# Side-chain replacements in a nanobody against archaeal ribonuclease P protein component 1

The nanobody covers a patch of loops, strands and helix on ribonuclease P protein component 1 from Archaea, where hydrophobic side chains lie among polar and positively charged ones. All structures and binding outcomes here are computed, and none has been tested experimentally.

Target: MITPHNILRHELIGLKVEIVSSPNKSLVGIKGRVVDETRNMLFIETEKKVVKIPKALAVFLFHLDNCKVKVDGRLLIGRPEERLKKKIKPLYPY

Starting nanobody: QVQLQESGGGLVQAGGSLRLSCAASGSIDGLVYMGWYRQAPGKQRELVAVIFDRDTYYADSVKGRFTISRDNAKNTVYLQMDSLRPEDTAVYYCNALIDDGDLKNYWGQGTQVTVSS

Modelled complex:
Amino acid sequence: MITPHNILRHELIGLKVEIVSSPNKSLVGIKGRVVDETRNMLFIETEKKVVKIPKALAVFLFHLDNCKVKVDGRLLIGRPEERLKKKIKPLYPY
Amino acid sequence: QVQLQESGGGLVQAGGSLRLSCAASGSIDGLVYMGWYRQAPGKQRELVAVIFDRDTYYADSVKGRFTISRDNAKNTVYLQMDSLRPEDTAVYYCNALIDDGDLKNYWGQGTQVTVSS
Repeated sequence: MITPHNILRHELIGLKVEIVSSPNKSLVGIKGRVVDETRNMLFIETEKKVVKIPKALAVFLFHLDNCKVKVDGRLLIGRPEERLKKKIKPLYPY
Repeated sequence: QVQLQESGGGLVQAGGSLRLSCAASGSIDGLVYMGWYRQAPGKQRELVAVIFDRDTYYADSVKGRFTISRDNAKNTVYLQMDSLRPEDTAVYYCNALIDDGDLKNYWGQGTQVTVSS
């Protein structure tokens, strides 16, 4: 079960996501499902197409079962296996 | 600490080309990306292009016209700007995001690009 406490260490594929902030304003409002990820990129399937989004350039709102969590995409740099190995700052609670 | 120095700006006619360079001095250990932002008079600074280890990203307004590349041996990033338009007129800033325990943004001083109609 994905929670705000474990999302930084969790595989993101399949999650509903929306971009809520970015230094590239054209990214704000993109929403869909995560279909793939690499170290630096998140692939989001929107209604029209799959878009390739730099993790470091967006704040993401992930829709979980019972809540939503805002994640600075810079915290998502790395593939899931890399994030498992990192000393990760807890999102909530800390 | 990293220092970034831009070069290659100038005046060019619409339809022309320029190549910007950004040389990084100091340690780039922990580099996440290097890239370019730009700021036109009276407007907010906007992303132009960034380059990671194996991936590039472009703002929609420059996609297909601009190409970012990196020479790792020289710690230098280039922005090839083709098919320039008057709306590309701006100060172009080199940017580096470095994770050395904390995520830190570094900025160059900027280089002016002016595209005459």

Numbering is sequential along each chain. Every replacement is made in the binder and judged against the template, the best design so far.

## Round 1

The replacements are p.Tyr33Pro in CDR1 and p.Thr56Ala in CDR2. Tyr33 rests on target Ala56 and Leu57, while Thr56 has no lasting contact. Bearing these substitutions, the binder is predicted to bind far less strongly. No reliable pose emerges. Proline may distort the backbone as well as remove the aromatic surface.

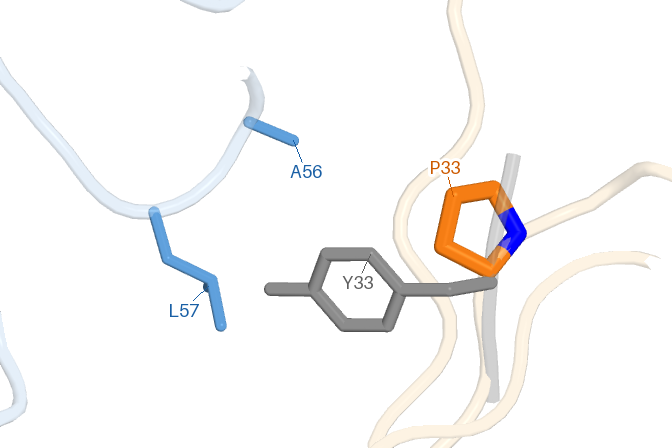
The p.Tyr33Pro variant laid onto the earlier pose near Ala56 and Leu57, with the old side chain gray, the new one orange and target residues blue. Each close-up shows one of several predicted models, with close polar atoms joined by dashes; a bond that most other predictions lack is treated as absent in the text.

## Round 2

This round pairs p.Val32Trp with p.Thr56Met. Val32, in CDR1, leans on target Ile77, and Thr56 makes no consistent contact. Predicted affinity: greatly worsened. The binder cannot be placed with confidence, perhaps because tryptophan overfills a space that accommodates valine.

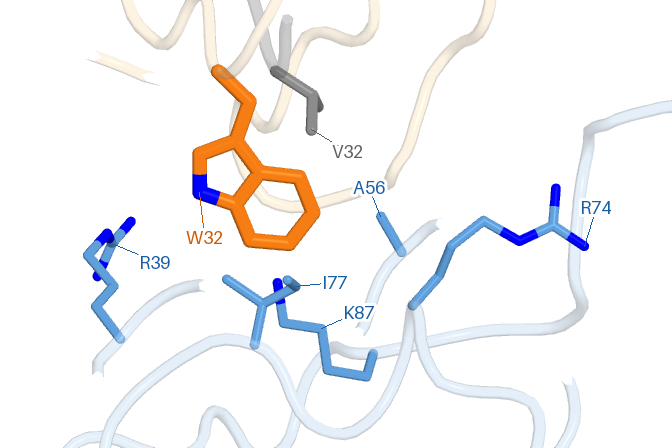
Replacement p.Val32Trp near target Arg39, Ala56, Arg74, Ile77 and Lys87.

## Round 3

CDR3 receives p.Asp99Glu and p.Asn105Asp. Asp99 has no stable partner, and Asn105 only grazes target Arg74. With this pair, the binder is expected to bind more avidly, and the variant becomes the template.

Glu99 forms salt bridges with target Arg39 and Lys86, and Asp105 with target Arg74. Framework Leu47 also gains a backbone hydrogen bond to target Pro23. Glutamate's extra methylene probably brings its charge within reach, while aspartate supplies a charge that asparagine lacks. Their separate contributions are unresolved.

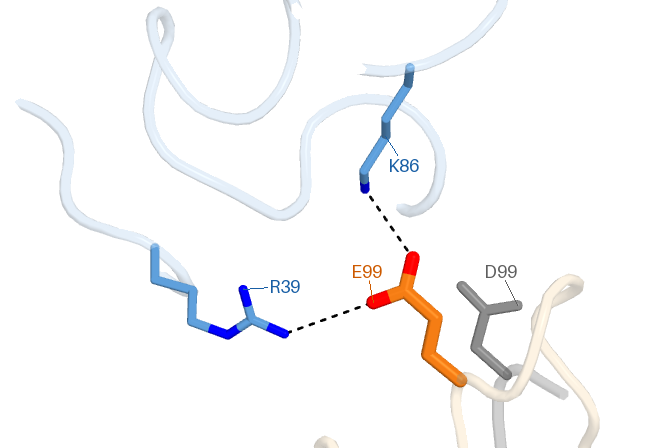
Replacement p.Asp99Glu with target Arg39 and Lys86.

## Round 4

CDR2 takes p.Asp55Phe and p.Tyr57Asp. Asp55 touches target Met41 and pairs with Lys52. Tyr57 hydrogen-bonds to target Asn24 and lies against Leu27, Pro54 and Leu57. Bearing these changes, the binder has much weaker modelled binding and no dependable pose. Plausibly, both are mismatched, putting a hydrophobic ring beside lysine and a carboxylate on a nonpolar patch.

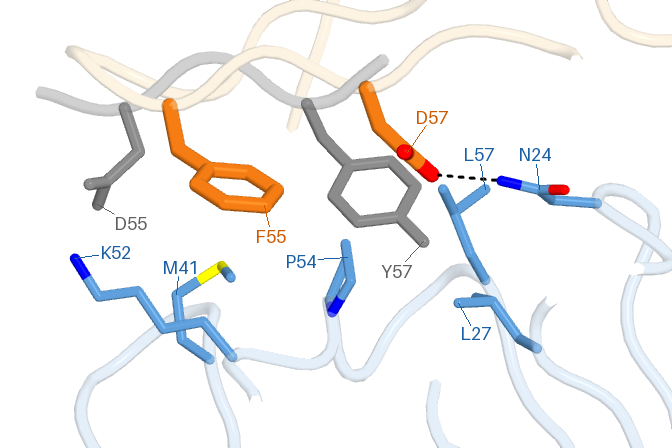
Replacements p.Tyr57Asp and p.Asp55Phe near target Asn24, Leu27, Met41, Lys52, Pro54 and Leu57.

## Round 5

The replacements p.Val32Pro and p.Tyr33Gly alter neighbors that cover target Ile77 and target Ala56 and Leu57, respectively. Computed affinity: sharply worsened. No convincing pose is found. A rigid proline beside a flexible glycine could reshape CDR1 while stripping away its packing surface.

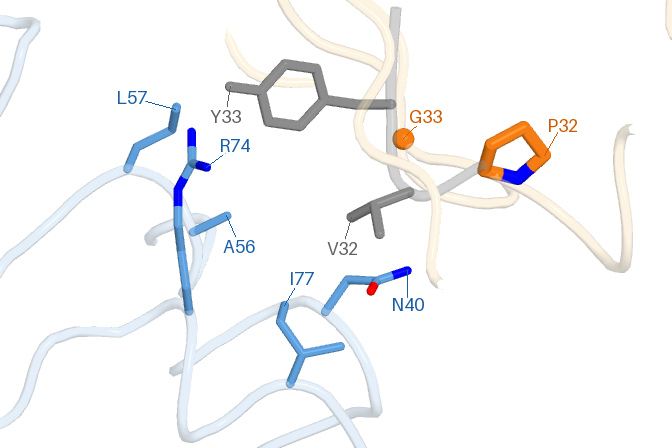
Replacements p.Tyr33Gly and p.Val32Pro near target Asn40, Ala56, Leu57, Arg74 and Ile77.

## Round 6

CDR2 receives p.Phe52Val and p.Tyr57Phe. Phe52 sits against target Asn40, Met41 and Pro54, and Tyr57 spans target Asn24, Leu27, Pro54 and Leu57. With these replacements, the binder is predicted to bind far more avidly, and this becomes the template.

Val52 keeps the same partners. Phe57, lacking the hydroxyl, gives up the Asn24 hydrogen bond and settles on target Met41 and Pro54. The backbones of binder Gly30 and Leu31 now hydrogen-bond to target Arg39, and binder Val50 meets target Leu57. Binder Tyr37 loses its contact with target Pro23, and Leu47 its hydrogen bond there. The trimmed side chains may let the binder seat more closely, though neither is tested alone.

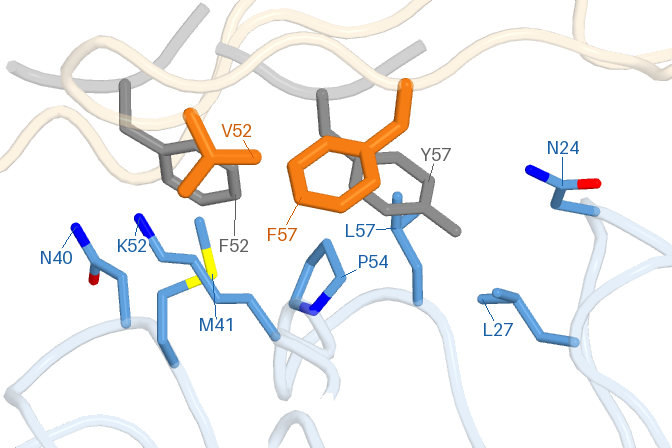
Replacements p.Tyr57Phe and p.Phe52Val among target Asn24, Leu27, Asn40, Met41, Lys52, Pro54 and Leu57.

## Round 7

The replacements are p.Gly30Leu and p.Leu31Ile, at CDR1 residues whose backbones bond to target Arg39. Bearing them, the binder is expected to bind less strongly. Leu30 only brushes that arginine, Ile31 has no lasting contact, and binder Leu47 leaves target Leu57. Glycine may permit a backbone shape that other residues resist.

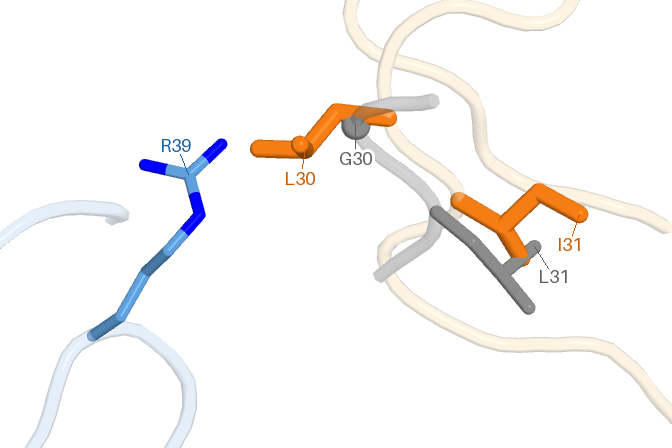
Replacements p.Gly30Leu and p.Leu31Ile beside target Arg39.

## Round 8

Here p.Leu31Ile accompanies p.Val52Phe. Leu31 bonds to target Arg39, and Val52 contacts target Asn40, Met41 and Pro54. Modelled affinity: greatly worsened.

Phe52 keeps those partners and binder Tyr37 regains target Pro23, but CDR1 loses its hold on target Arg39 and Ile77, and binder Val50 leaves target Leu57. This partly undoes round 6, suggesting that the larger ring hinders close seating, although Ile31 may contribute.

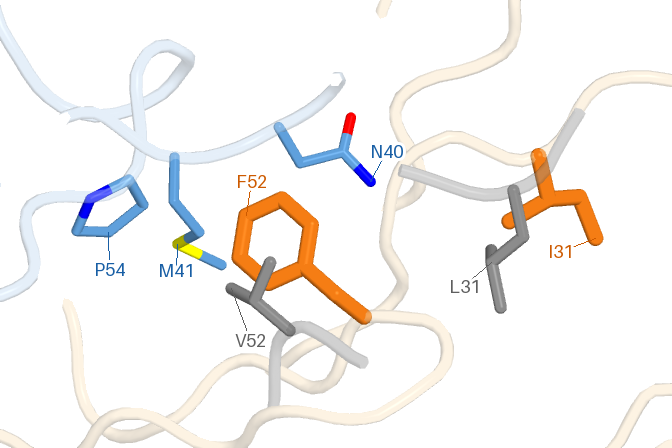
Replacements p.Val52Phe and p.Leu31Ile, with target Asn40, Met41 and Pro54.

## Round 9

This round combines p.Gly30Ala with p.Leu103Phe. Gly30 bonds to target Arg39, while Leu103 in CDR3 rests on target Arg74 and Ile77. With these changes, the binder is expected to bind far less avidly.

Phe103 retains its neighbors, but the CDR1 contacts with target Arg39 and Ile77 disappear. Either a methyl at position 30 or a bulkier side chain beside Ile77 could displace the loop.

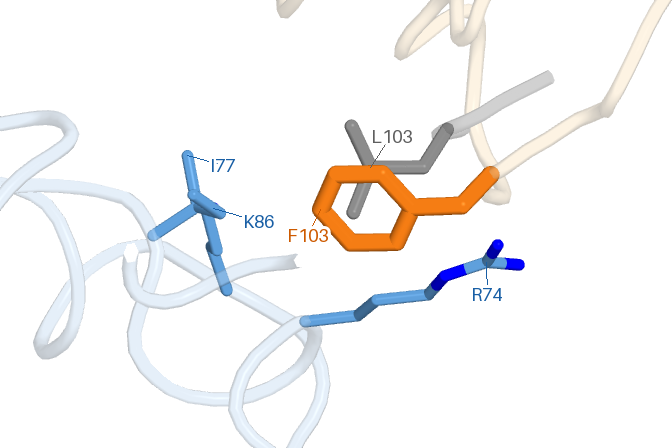
Replacement p.Leu103Phe with target Arg74, Ile77 and Lys86.

## Round 10

The replacements p.Val52Phe and p.Asp105Asn restore starting residues. Val52 lies on target Asn40, Met41 and Pro54, and Asp105 pairs with target Arg74. Bearing both, the binder is predicted to bind much less strongly.

Phe52 keeps the same partners, but Asn105 merely skims target Arg74 and Tyr92. Binder Asp53 loses a hydrogen bond to target Asn40, and Tyr33 leaves target Leu57. Lost charge and added bulk may both matter.

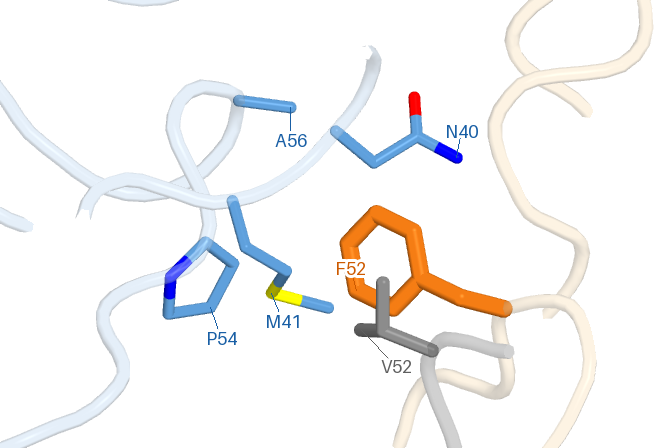
Replacement p.Val52Phe with target Asn40, Met41, Pro54 and Ala56.

## Round 11

Next come p.Phe57Ile and p.Leu103Phe. Phe57 covers target Met41 and Pro54, and Leu103 covers target Arg74 and Ile77. Predicted affinity: much worsened.

Ile57 reaches only Pro54, while Phe103 keeps its partners. CDR1 loses target Arg39 and Ile77, as in round 9. That repetition casts suspicion on Phe103, though the shorter, branched isoleucine may also fit poorly.

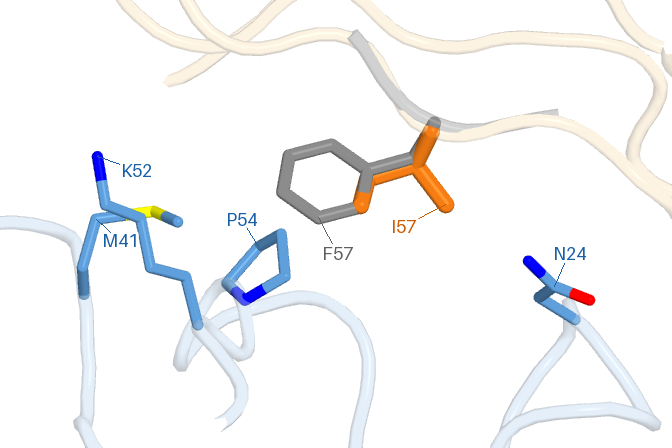
Replacement p.Phe57Ile near target Asn24, Met41, Lys52 and Pro54.

## Round 12

The replacements are p.Gly30Tyr and p.Glu99Ser. Both old residues engage target Arg39, and Glu99 also pairs with target Lys86. With this combination, computed binding is far less avid.

Tyr30 packs against and hydrogen-bonds to target Arg39 and Asn40, but Ser99 scarcely reaches the arginine and binder Leu31 loses its bond there. The new contacts apparently cannot offset the lost salt bridges and backbone bonding.

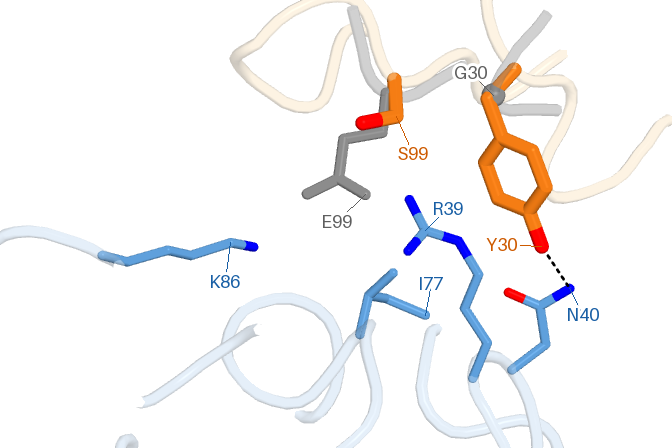
Replacements p.Gly30Tyr and p.Glu99Ser near target Arg39, Asn40, Ile77 and Lys86.

## Round 13

This round introduces p.Asp55Leu and p.Asp105Gln, where the aspartates pair with target Lys52 and Arg74, respectively. Bearing these substitutions, the binder is expected to bind far less strongly.

Leu55 lies against target Met41 and Lys52, and Gln105 only grazes target Pro93. Binder Glu99 gains contacts with target Arg39 and Ile77, yet neutral residues cannot preserve the aspartates' salt bridges, which probably explains the drop.

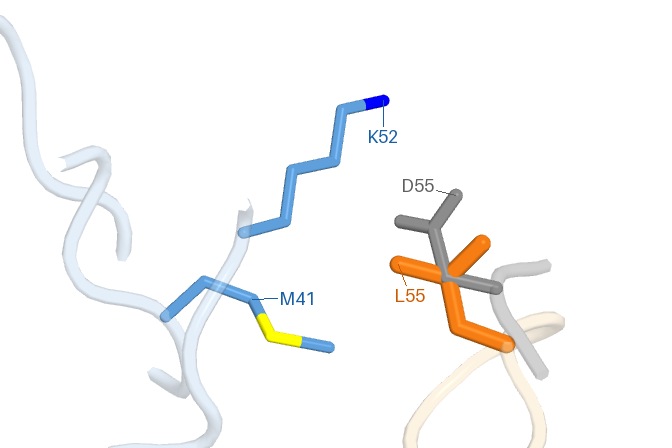
Replacement p.Asp55Leu with target Met41 and Lys52.

## Round 14

Here p.Phe57Ile joins p.Leu97Glu. Phe57 rests on target Met41 and Pro54, and Leu97 in CDR3 on target Arg74. Computed affinity: greatly worsened.

The binder adopts a different pose, with Ile57 on target Ala56 and Leu57, and Glu97 hydrogen-bonding to target Thr38 and Asn40. No salt bridge forms between Glu97 and Arg74, so leucine's packing against the arginine may be more useful here than another charge.

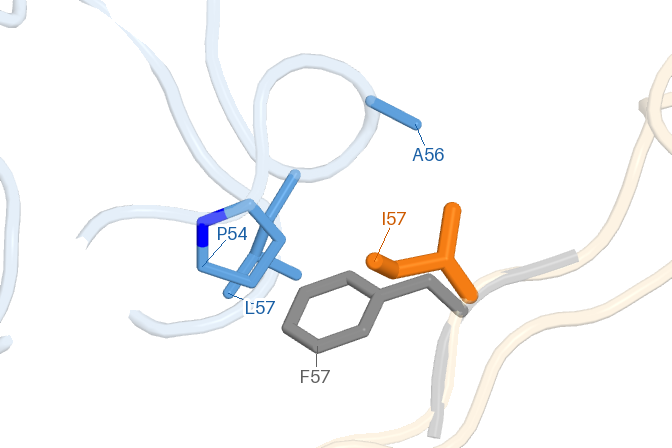
Replacement p.Phe57Ile near target Pro54, Ala56 and Leu57, with the old binder laid onto the new pose.

## Round 15

CDR1 takes p.Gly30Pro and p.Val32Gly. Gly30 bonds to target Arg39, and Val32 touches target Ile77. With these replacements, the binder is predicted to bind less avidly.

Pro30 has no persistent contact, Gly32 just brushes target Asn40, and binder Leu31 loses target Arg39. Binder Tyr33 gains target Asn40 and Pro54, suggesting a rearranged loop that only partly compensates.

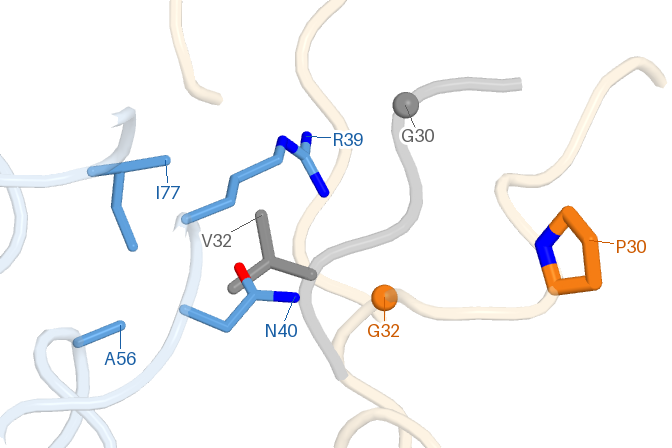
Replacements p.Val32Gly and p.Gly30Pro near target Arg39, Asn40, Ala56 and Ile77.

## Round 16

The replacements are p.Leu31Thr and p.Phe57Met. Leu31 bonds to target Arg39, and Phe57 covers target Met41 and Pro54. Bearing this pair, the binder is predicted to bind with roughly unchanged strength, and the template stays.

Thr31 lightly touches target Arg39 and Asn40, while Met57 reaches target Asn24, Leu27 and Pro54. Flexible methionine seems able to stand in for the ring, and the Leu31 hydrogen bond appears dispensable in this combination.

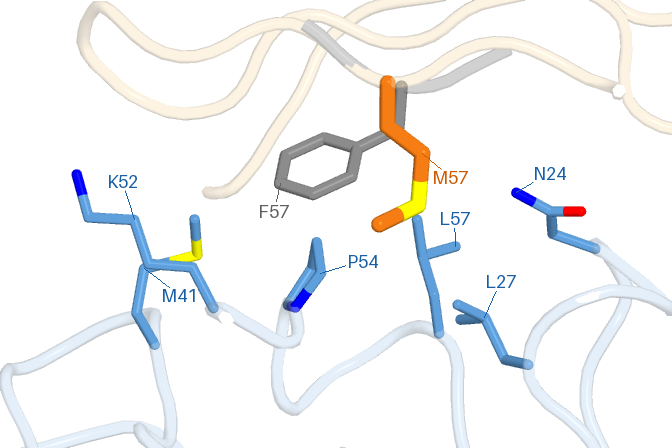
Replacement p.Phe57Met among target Asn24, Leu27, Met41, Lys52, Pro54 and Leu57.

## Round 17

This round pairs p.Gly30Pro with p.Asp53Pro. Gly30 hydrogen-bonds to target Arg39, and Asp53 in CDR2 to target Asn40. Modelled affinity: sharply worsened. No trustworthy pose results, possibly because the prolines constrain CDR1 and CDR2 while disrupting those bonds.

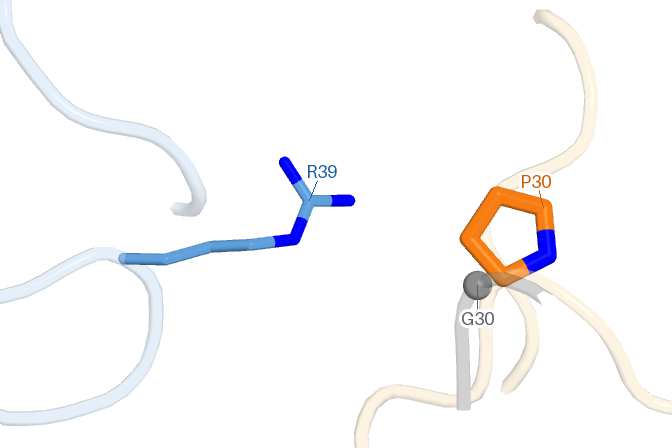
Replacement p.Gly30Pro beside target Arg39.

## What the predictions favor

The best design is the round 6 template, carrying p.Phe52Val, p.Tyr57Phe, p.Asp99Glu and p.Asn105Asp. Its predicted binding is far better than that of the start, with moderate confidence in the interface.

Final nanobody: QVQLQESGGGLVQAGGSLRLSCAASGSIDGLVYMGWYRQAPGKQRELVAVIVDRDTFYADSVKGRFTISRDNAKNTVYLQMDSLRPEDTAVYYCNALIEDGDLKDYWGQGTQVTVSS

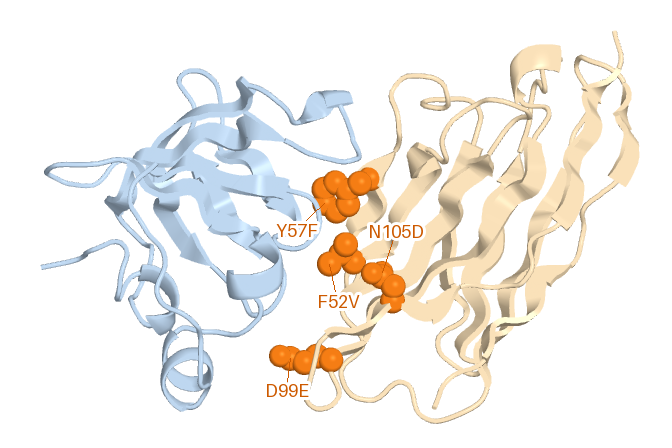
The final complex, with the target pale blue, the binder pale orange and side chains that differ from the start as orange spheres.

Because replacements come in pairs, preferences at single positions remain inferences. The predictions favor acidic binder residues facing the target's positive charges: Asp55 at Lys52, Glu99 at Arg39 and Lys86, and Asp105 at Arg74. Around target Met41 and Pro54, they favor compact valine at binder position 52 and phenylalanine at 57, where methionine also appears tolerated.

The binder's Val32, Tyr33, Leu97 and Leu103 supply packing across target Ala56, Leu57, Arg74 and Ile77, while its Gly30 backbone bonds to target Arg39 and its Asp53 to target Asn40. The predictions disfavor replacing Gly30, neutralizing the paired acids, placing phenylalanine at 52 or 103, using aspartate or isoleucine at 57, and introducing proline into CDR1 or CDR2.